# A nanobody against a DUF1904 family protein

The target is a DUF1904 family protein from Lacrimispora sp., or possibly one domain of it.

Target sequence: MPRLVFKNIEKEDVKKFSLERVEELSRIIGCPQDWITFEYMENTVFNGGIDITKQSLYVEISWFKREQEIQDRLAAEIHSALDKQFGGAREITIIFYELEKENYYENGEHY

Starting nanobody: QVQLQESGGGLVQAGGSLRLSCAASGSLSGYPVTGWYRQAPGKQREFVAISSEDYIEYAGSVKGRFTISRDNAKNTVYLQMNSLEPEDTAVYYCNVNNRPDDYWGQGTQVTVSA

In silico complex, binder last:
């Protein structure tokens, strides 16, 4: 864990991002590469009735929070890599959700 | 809760070696991931090495010169540093973690003179 959910981005671009970035993200976070998941989520975004899906890119990150410095570096790396991948053409929003041990269940038990 | 204390830092000439130790206050059996980071004055903390059961990775700048290891019986993590260069001068921090929890040591100074 962390869990990265990508919205308003093509499935193949999420796959590409995951292959190219997992090593650097693991180094920033301080975790093994196989703890990091990259999920594609199909999405549509309207602004006052206008479909703006192609202009907006969201990355939502659920994780057991580390220091703010690590979070800032993680956000900067994700932003920089996606901005490069799309040639500066996408507005990129990154949102972190802090996980609580008592709310995270695996195999029927929480931490 | 685990408390970590690094030791083995100091002053060494370029080309020399040091072994850093990171003693844990309790069992490391619940913390499969160990790592070393370093911070030079005025710079961000940077990745040096990470290890888990089937996975070891080093920063490119130290690969081939540094070796991470651990001894569960002694509850100690190690960093063997060979062929040291002035650019390796930093405070070195050990880290142990599992998915929800991570713990950091207080750091030990390594200074490599030309």
């Amino acid at each position: 864990m962390p869990r990265l959910v990508f919205k308003n981005i093509e499935k193949e671009d999420v796959k590409k991002f995951s292959l190219e970035r997992v090593e650097e993200l693991s180094r920033i976070i301080g975790c093994p590469q196989d703890w990091i998941t990259f999920e594609y989520m199909e999405n549509t975004v309207f602004n006052g009735g206008i479909d703006i899906t192609k202009q907006s890119l969201y990355v939502e990150i659920s994780w057991f929070k580390r220091e703010q410095e690590i979070q800032d570096r993680l956000a900067a790396e994700i932003h920089s890599a996606l901005d490069k991948q799309f040639g500066g053409a996408r507005e990129i929003t990154i949102i972190f959700y802090e996980l609580e041990k008592e709310n995270y269940y695996e195999n029927g038990e929480h931490y | 809760q685990v408390q970590l204390q690094e030791s083995g830092g100091g002053l060494v000439q370029a080309g020399g070696s040091l072994r850093l130790s990171c003693a844990a206050s309790g069992s490391l059996s619940g913390y499969p991931v160990t790592g070393w980071y370093r911070q030079a004055p005025g710079k961000q903390r940077e990745f040096v090495a990470i290890s888990s059961e089937d996975y070891i990775e080093y920063a490119g700048s130290v690969k081939g010169r540094f070796t991470i290891s651990r001894d569960n019986a002694k509850n100690t993590v190690y960093l063997q540093m060979n062929s040291l260069e002035p650019e390796d001068t930093a405070v070195y921090y050990c880290n142990v973690n599992n998915r929800p929890d991570d713990y950091w040591g207080q750091g030990t100074q390594v200074t490599v003179s030309a």

Numbering is sequential along each chain and follows no antibody scheme. The site on the target includes helical residues E23, R27, Q33, W35 and K101, and loop residues G30, C31, P32, F64, R66 and Y111. All structures and binding outcomes here are computed predictions, not measurements. Substitutions are always in the binder, and each trial builds on the current lead, initially the starting nanobody.

## Position 99 and the CDR2 contacts

Trial 1 makes R99E in CDR3, where the arginine rests against target W35. The binder is now predicted to bind far less readily. No reliable complex emerges, so the contacts cannot tell us why.

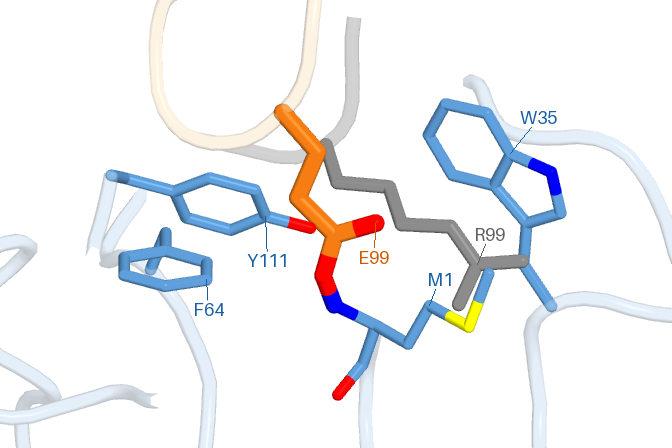
R99E near target W35, F64 and Y111, with the old side chain gray, the new one orange and target residues blue. Here and below, any dashes link polar atoms that lie close in one sampled model; the description keeps to bonds found in a majority of the models.

Trial 2 combines Y55W, E57T and R99Y. In CDR2, Y55 lies against target P32 and hydrogen-bonds to Q33, while E57 forms a salt bridge with target R27 near the like-charged E23. The variant is expected to bind far less avidly than the current lead. Its placement is uncertain, and no single substitution can be blamed.

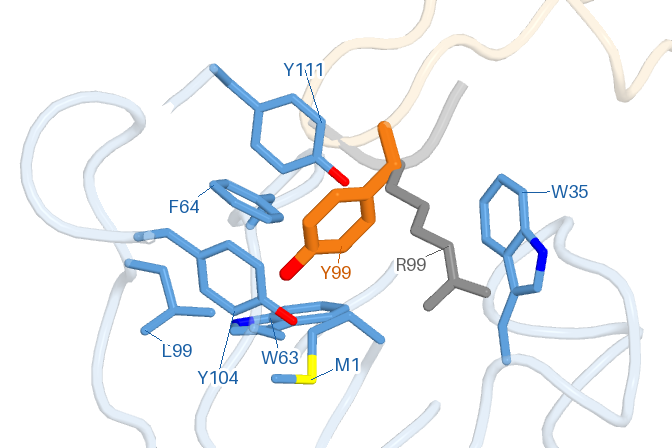
R99Y near target W35, F64 and Y111, with the variant laid onto the earlier design's pose.

Trial 3 pairs R99L with D101E, changing the contact with target W35 and a salt bridge to target K101. The variant binds far worse in the model and finds no dependable position. Glutamate keeps the charge but reaches farther, which may matter, although its effect is not isolated.

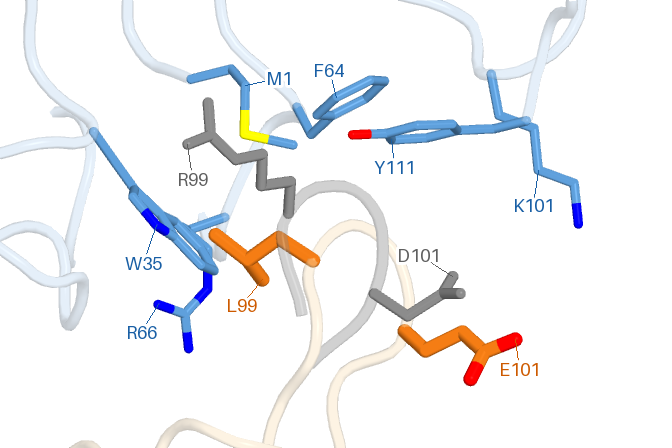
R99L and D101E near target W35, R66 and K101.

Trial 4 makes I50F and E57H. I50 sits against target G30 and C31, and E57 pairs with target R27. The substitutions appear to compromise predicted binding severely, leaving no trustworthy pose. Crowding by the phenyl ring and loss of the negative charge are both plausible causes.

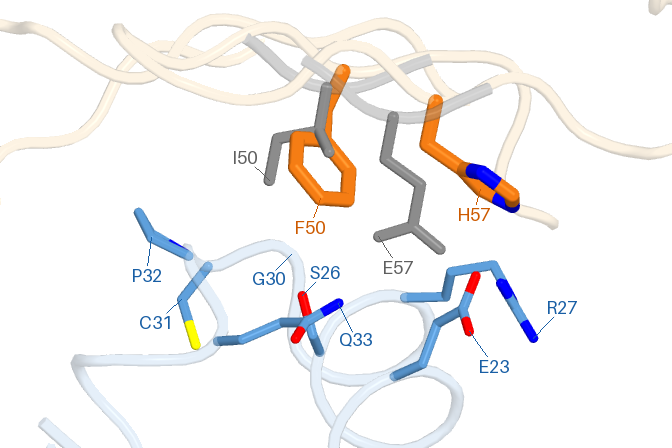
I50F and E57H near target E23, R27, G30 and C31.

## CDR3 and the CDR1 contact at W35

Trial 5 makes D101N, replacing the salt-bridge partner of target K101. The computed result is probably a worse binder. N101 only grazes target R66 and K101. Binder N97 gains a hydrogen bond to target R66, and binder R99 a salt bridge to target E106, but these apparently cannot make up for the lost charge pair.

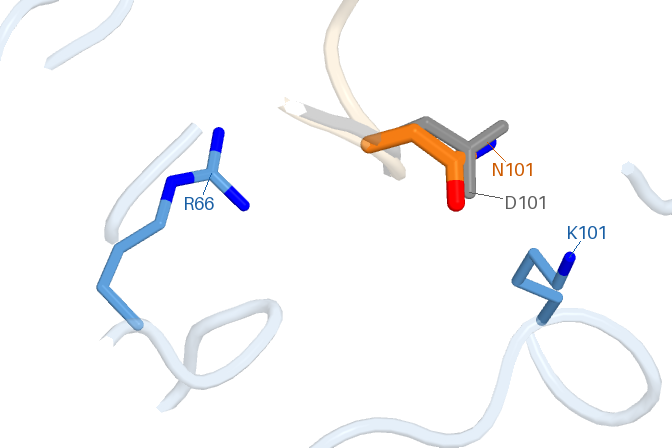
D101N beside target R66 and K101.

Trial 6 makes N98L, at a residue that only brushes target W35 and R66. The binder is now expected to bind much less readily, with no convincing complex. Such light contacts explain little, but asparagine may support the loop's shape in a way leucine cannot.

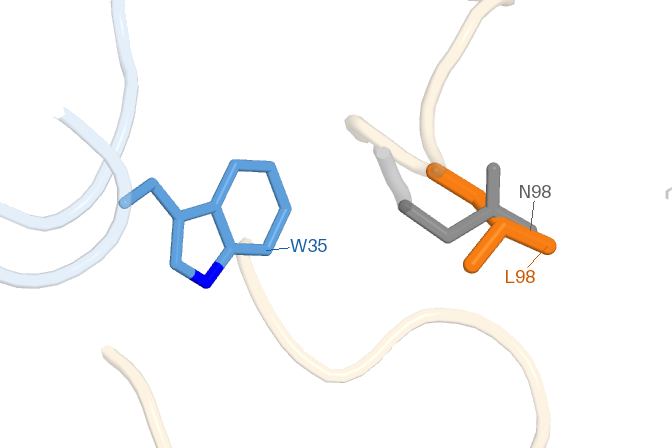
N98L near target W35, with the variant laid onto the earlier design's pose.

Trial 7 makes P100A, where proline nestles against target F64, K101 and Y111. The variant is predicted to bind more avidly and becomes the current lead. Alanine keeps the same partners, so contacts do not explain the gain. Removing the proline ring may let the backbone settle more comfortably.

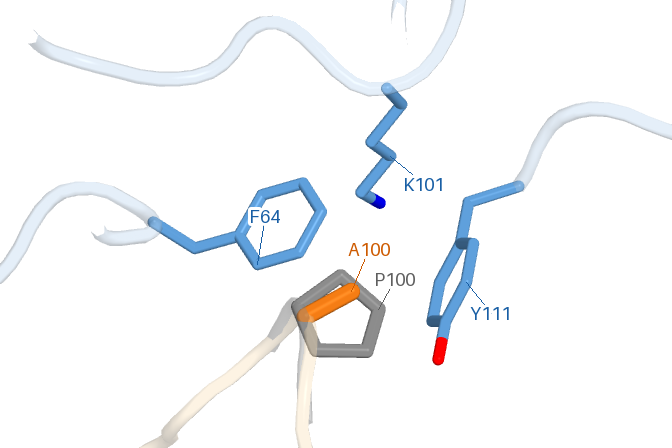
P100A against target F64, K101 and Y111.

Trial 8 makes V33L in CDR1, where valine meets target P32 and W35. The variant binds far worse in the model and cannot be placed reliably. Both side chains are hydrophobic, so leucine's greater length or different branching is the likely problem.

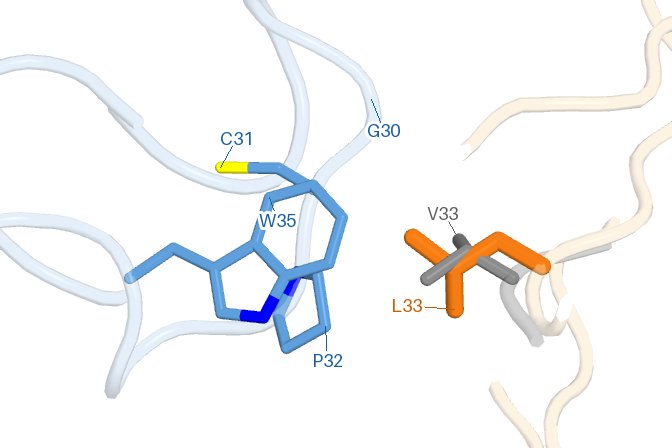
V33L near target P32 and W35.

Trial 9 combines E57D, R99P and A100P. E57 pairs with target R27, R99 now touches target W35 and Y111, and A100 contacts target F64, K101 and Y111. Together the changes appear to weaken predicted binding. D57 keeps its salt bridge, but neither proline packs against Y111, and binder D101 loses its bridge to K101. Consecutive prolines may hold the loop in an unsuitable shape.

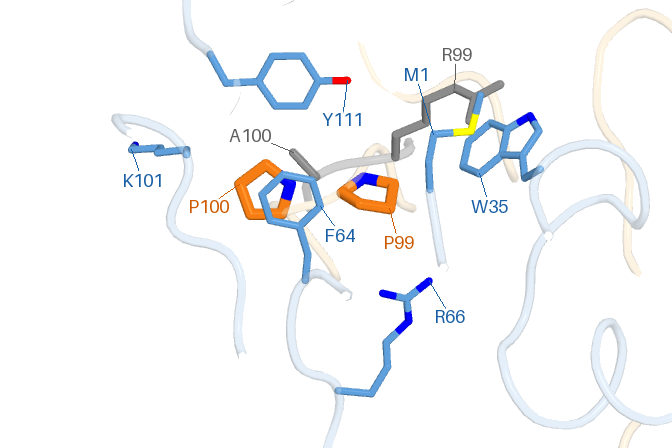
R99P and A100P near target W35, F64, K101 and Y111.

Trial 10 revisits R99E, now with A100 beside it, replacing the arginine against target W35 and Y111. The change is predicted to be about neutral and is not kept. E99 touches target M1, W35 and Y111 and hydrogen-bonds to Y111, perhaps offsetting repulsion from target E106. The contrast with trial 1 shows that a substitution's effect can depend on its neighbor.

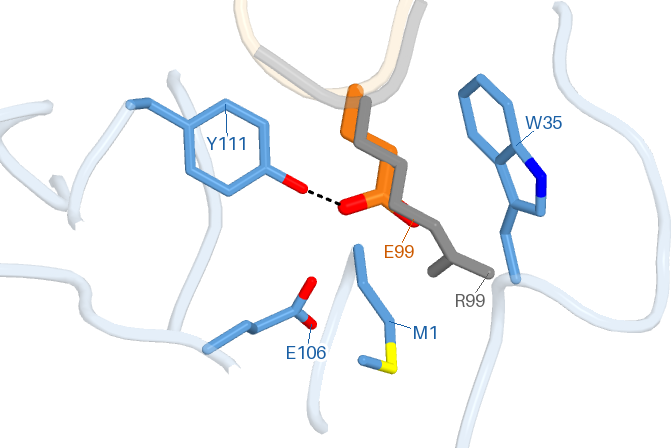
R99E among target M1, W35, E106 and Y111.

Trial 11 makes N97V, at a residue that hydrogen-bonds to the backbone of target G30. The binder is now modelled to bind less readily. Valine contacts target W35, but its side chain cannot form hydrogen bonds. Binder Y37 also loses its bond to the target R27 backbone, and binder Y55 trades its hold on the target Q33 side chain for a backbone bond. N97 may therefore help position the wider interface.

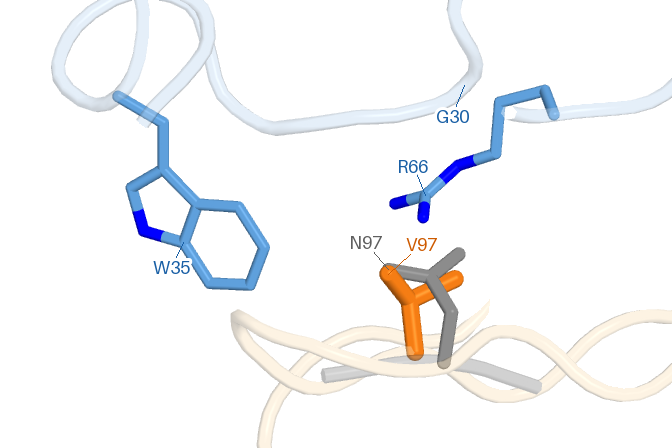
N97V near target G30, W35 and R66.

Trial 12 makes R99P alone, again changing the contact with target W35 and Y111. The variant is expected to bind more avidly and becomes the current lead. P99 keeps both partners and adds target M1. Its ring plausibly suits these aromatic side chains and steadies the loop, provided position 100 is not also proline.

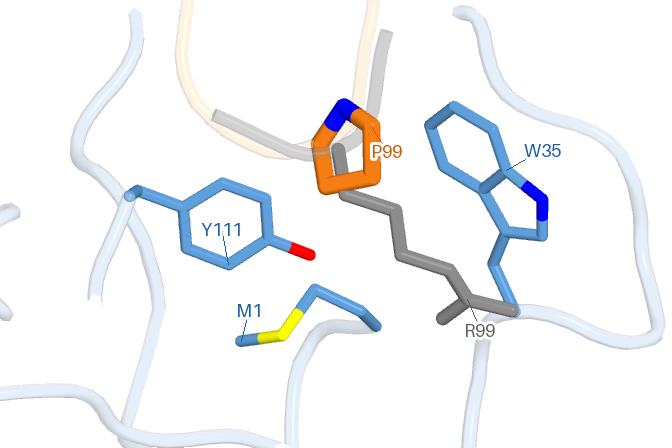
R99P against target M1, W35 and Y111.

## CDR2 and the margins of the interface

Trial 13 combines E53P, D54G and E57D. E53 and D54 have no lasting target contact, while E57 lies against target E23 and R27 and forms a salt bridge with the latter. The variant binds better in the model, and all three substitutions are carried forward. D57 keeps the bridge with less packing, P53 and G54 remain uninvolved, and binder Y55 loses its hydrogen bond to target Q33. The contacts do not explain the gain, which may reflect a better CDR2 turn or reduced negative charge.

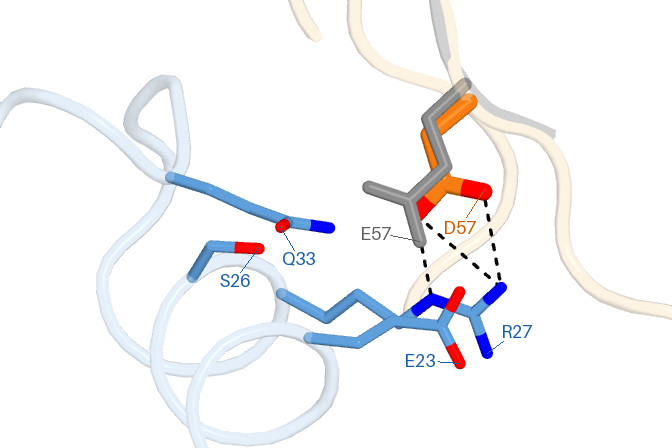
E57D near target E23, S26, R27 and Q33.

Trial 14 makes T34S, at a CDR1 residue with no consistent target contact. It appears neutral for predicted binding and is not kept. Serine also stays clear of the target, so the lost methyl group probably matters little.

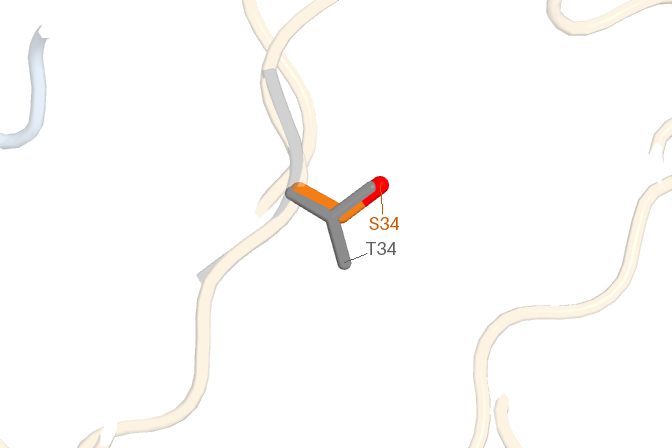
T34S, with no target residue close enough to be drawn.

Trial 15 makes S52L, where serine just reaches target P32. The prediction points to a far worse binder. Leucine does pack against P32, but binder Y55 no longer packs against target Q33. The added bulk may displace a more useful contact.

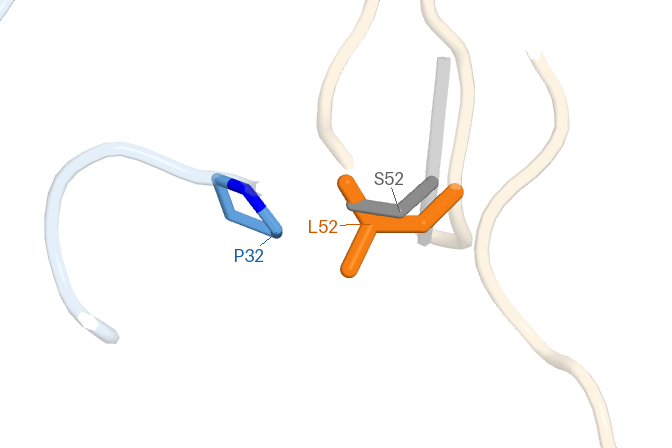
S52L beside target P32.

Trial 16 pairs N97S with N98T. N97 hydrogen-bonds to the target G30 backbone and to R66, which the N98 backbone also binds. The binder is now predicted to bind less readily. T98 keeps the backbone bond and binder P32 gains contact with target W35, but S97 only skims G30 and R66. Serine is probably too short to replace asparagine, though threonine may contribute to the loss.

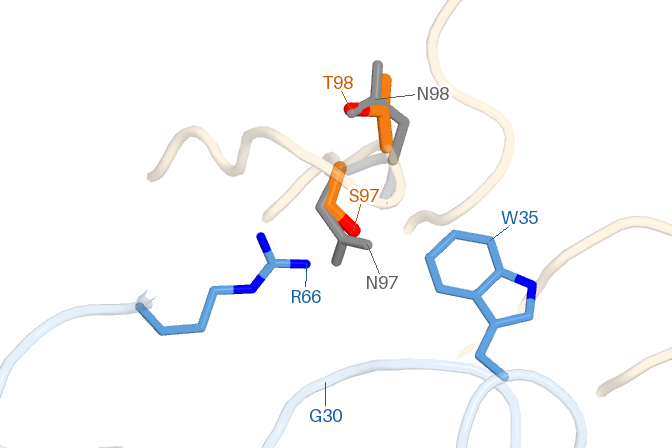
N97S and N98T near target G30, W35 and R66.

Trial 17 makes G30N in the binder's CDR1, where glycine has no stable target contact. The variant is expected to bind about as well as the current lead and is not kept. Asparagine finds no partner either, which probably explains the tolerance.

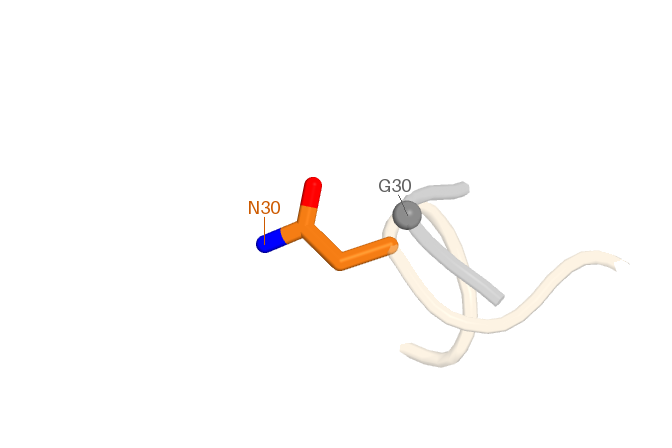
Binder G30N, with no target residue close enough to be drawn.

Trial 18 pairs I50L with D102S. I50 rests on target G30 and C31, and D102 on target R66, by now without its initial salt bridge. The variant binds better in the model, and both substitutions are kept. L50 extends its contact to target P32, and S102 stays against R66, although binder R45 loses its salt bridge to target E67. Leucine's fit may help, but neither substitution is tested alone.

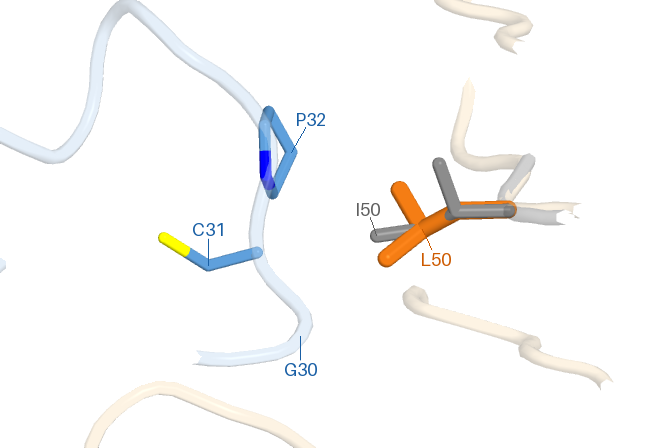
I50L against target G30, C31 and P32.

## What the target wants from a binder

The best design overall comes from trial 18 and carries I50L, E53P, D54G, E57D, R99P, P100A and D102S. It is predicted to bind far better than the starting nanobody, in a confidently modelled complex.

Final sequence: QVQLQESGGGLVQAGGSLRLSCAASGSLSGYPVTGWYRQAPGKQREFVALSSPGYIDYAGSVKGRFTISRDNAKNTVYLQMNSLEPEDTAVYYCNVNNPADSYWGQGTQVTVSA

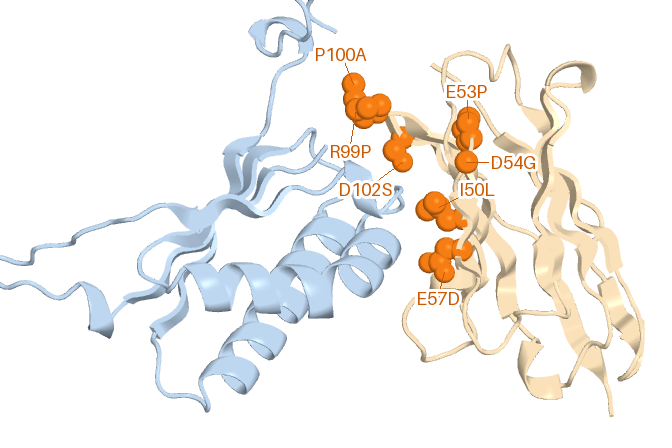
The final complex, with the target pale blue, the binder pale orange and side chains that differ from the start shown as orange spheres.

Around target G30, C31, P32 and W35, the predictions favor closely fitted aliphatic side chains: valine at binder position 33 and leucine at 50, with a small serine at 52. Binder Y55 covers target P32 and Q33, while framework residues Y37 and F47 meet target R27.

Against target W35, F64 and Y111, they favor proline at binder position 99 followed by alanine at 100. The polar anchors are asparagine at 97, bonding to target G30 and R66, and aspartates at 57 and 101, paired with target R27 and K101. Binder positions 30 and 34 tolerate the modest changes tried.

The predictions argue against leucine at binder positions 33, 52 or 98, proline at 100, replacing N97, and neutralizing D101. Keeping the polar anchors in place appears more valuable than adding hydrophobic bulk.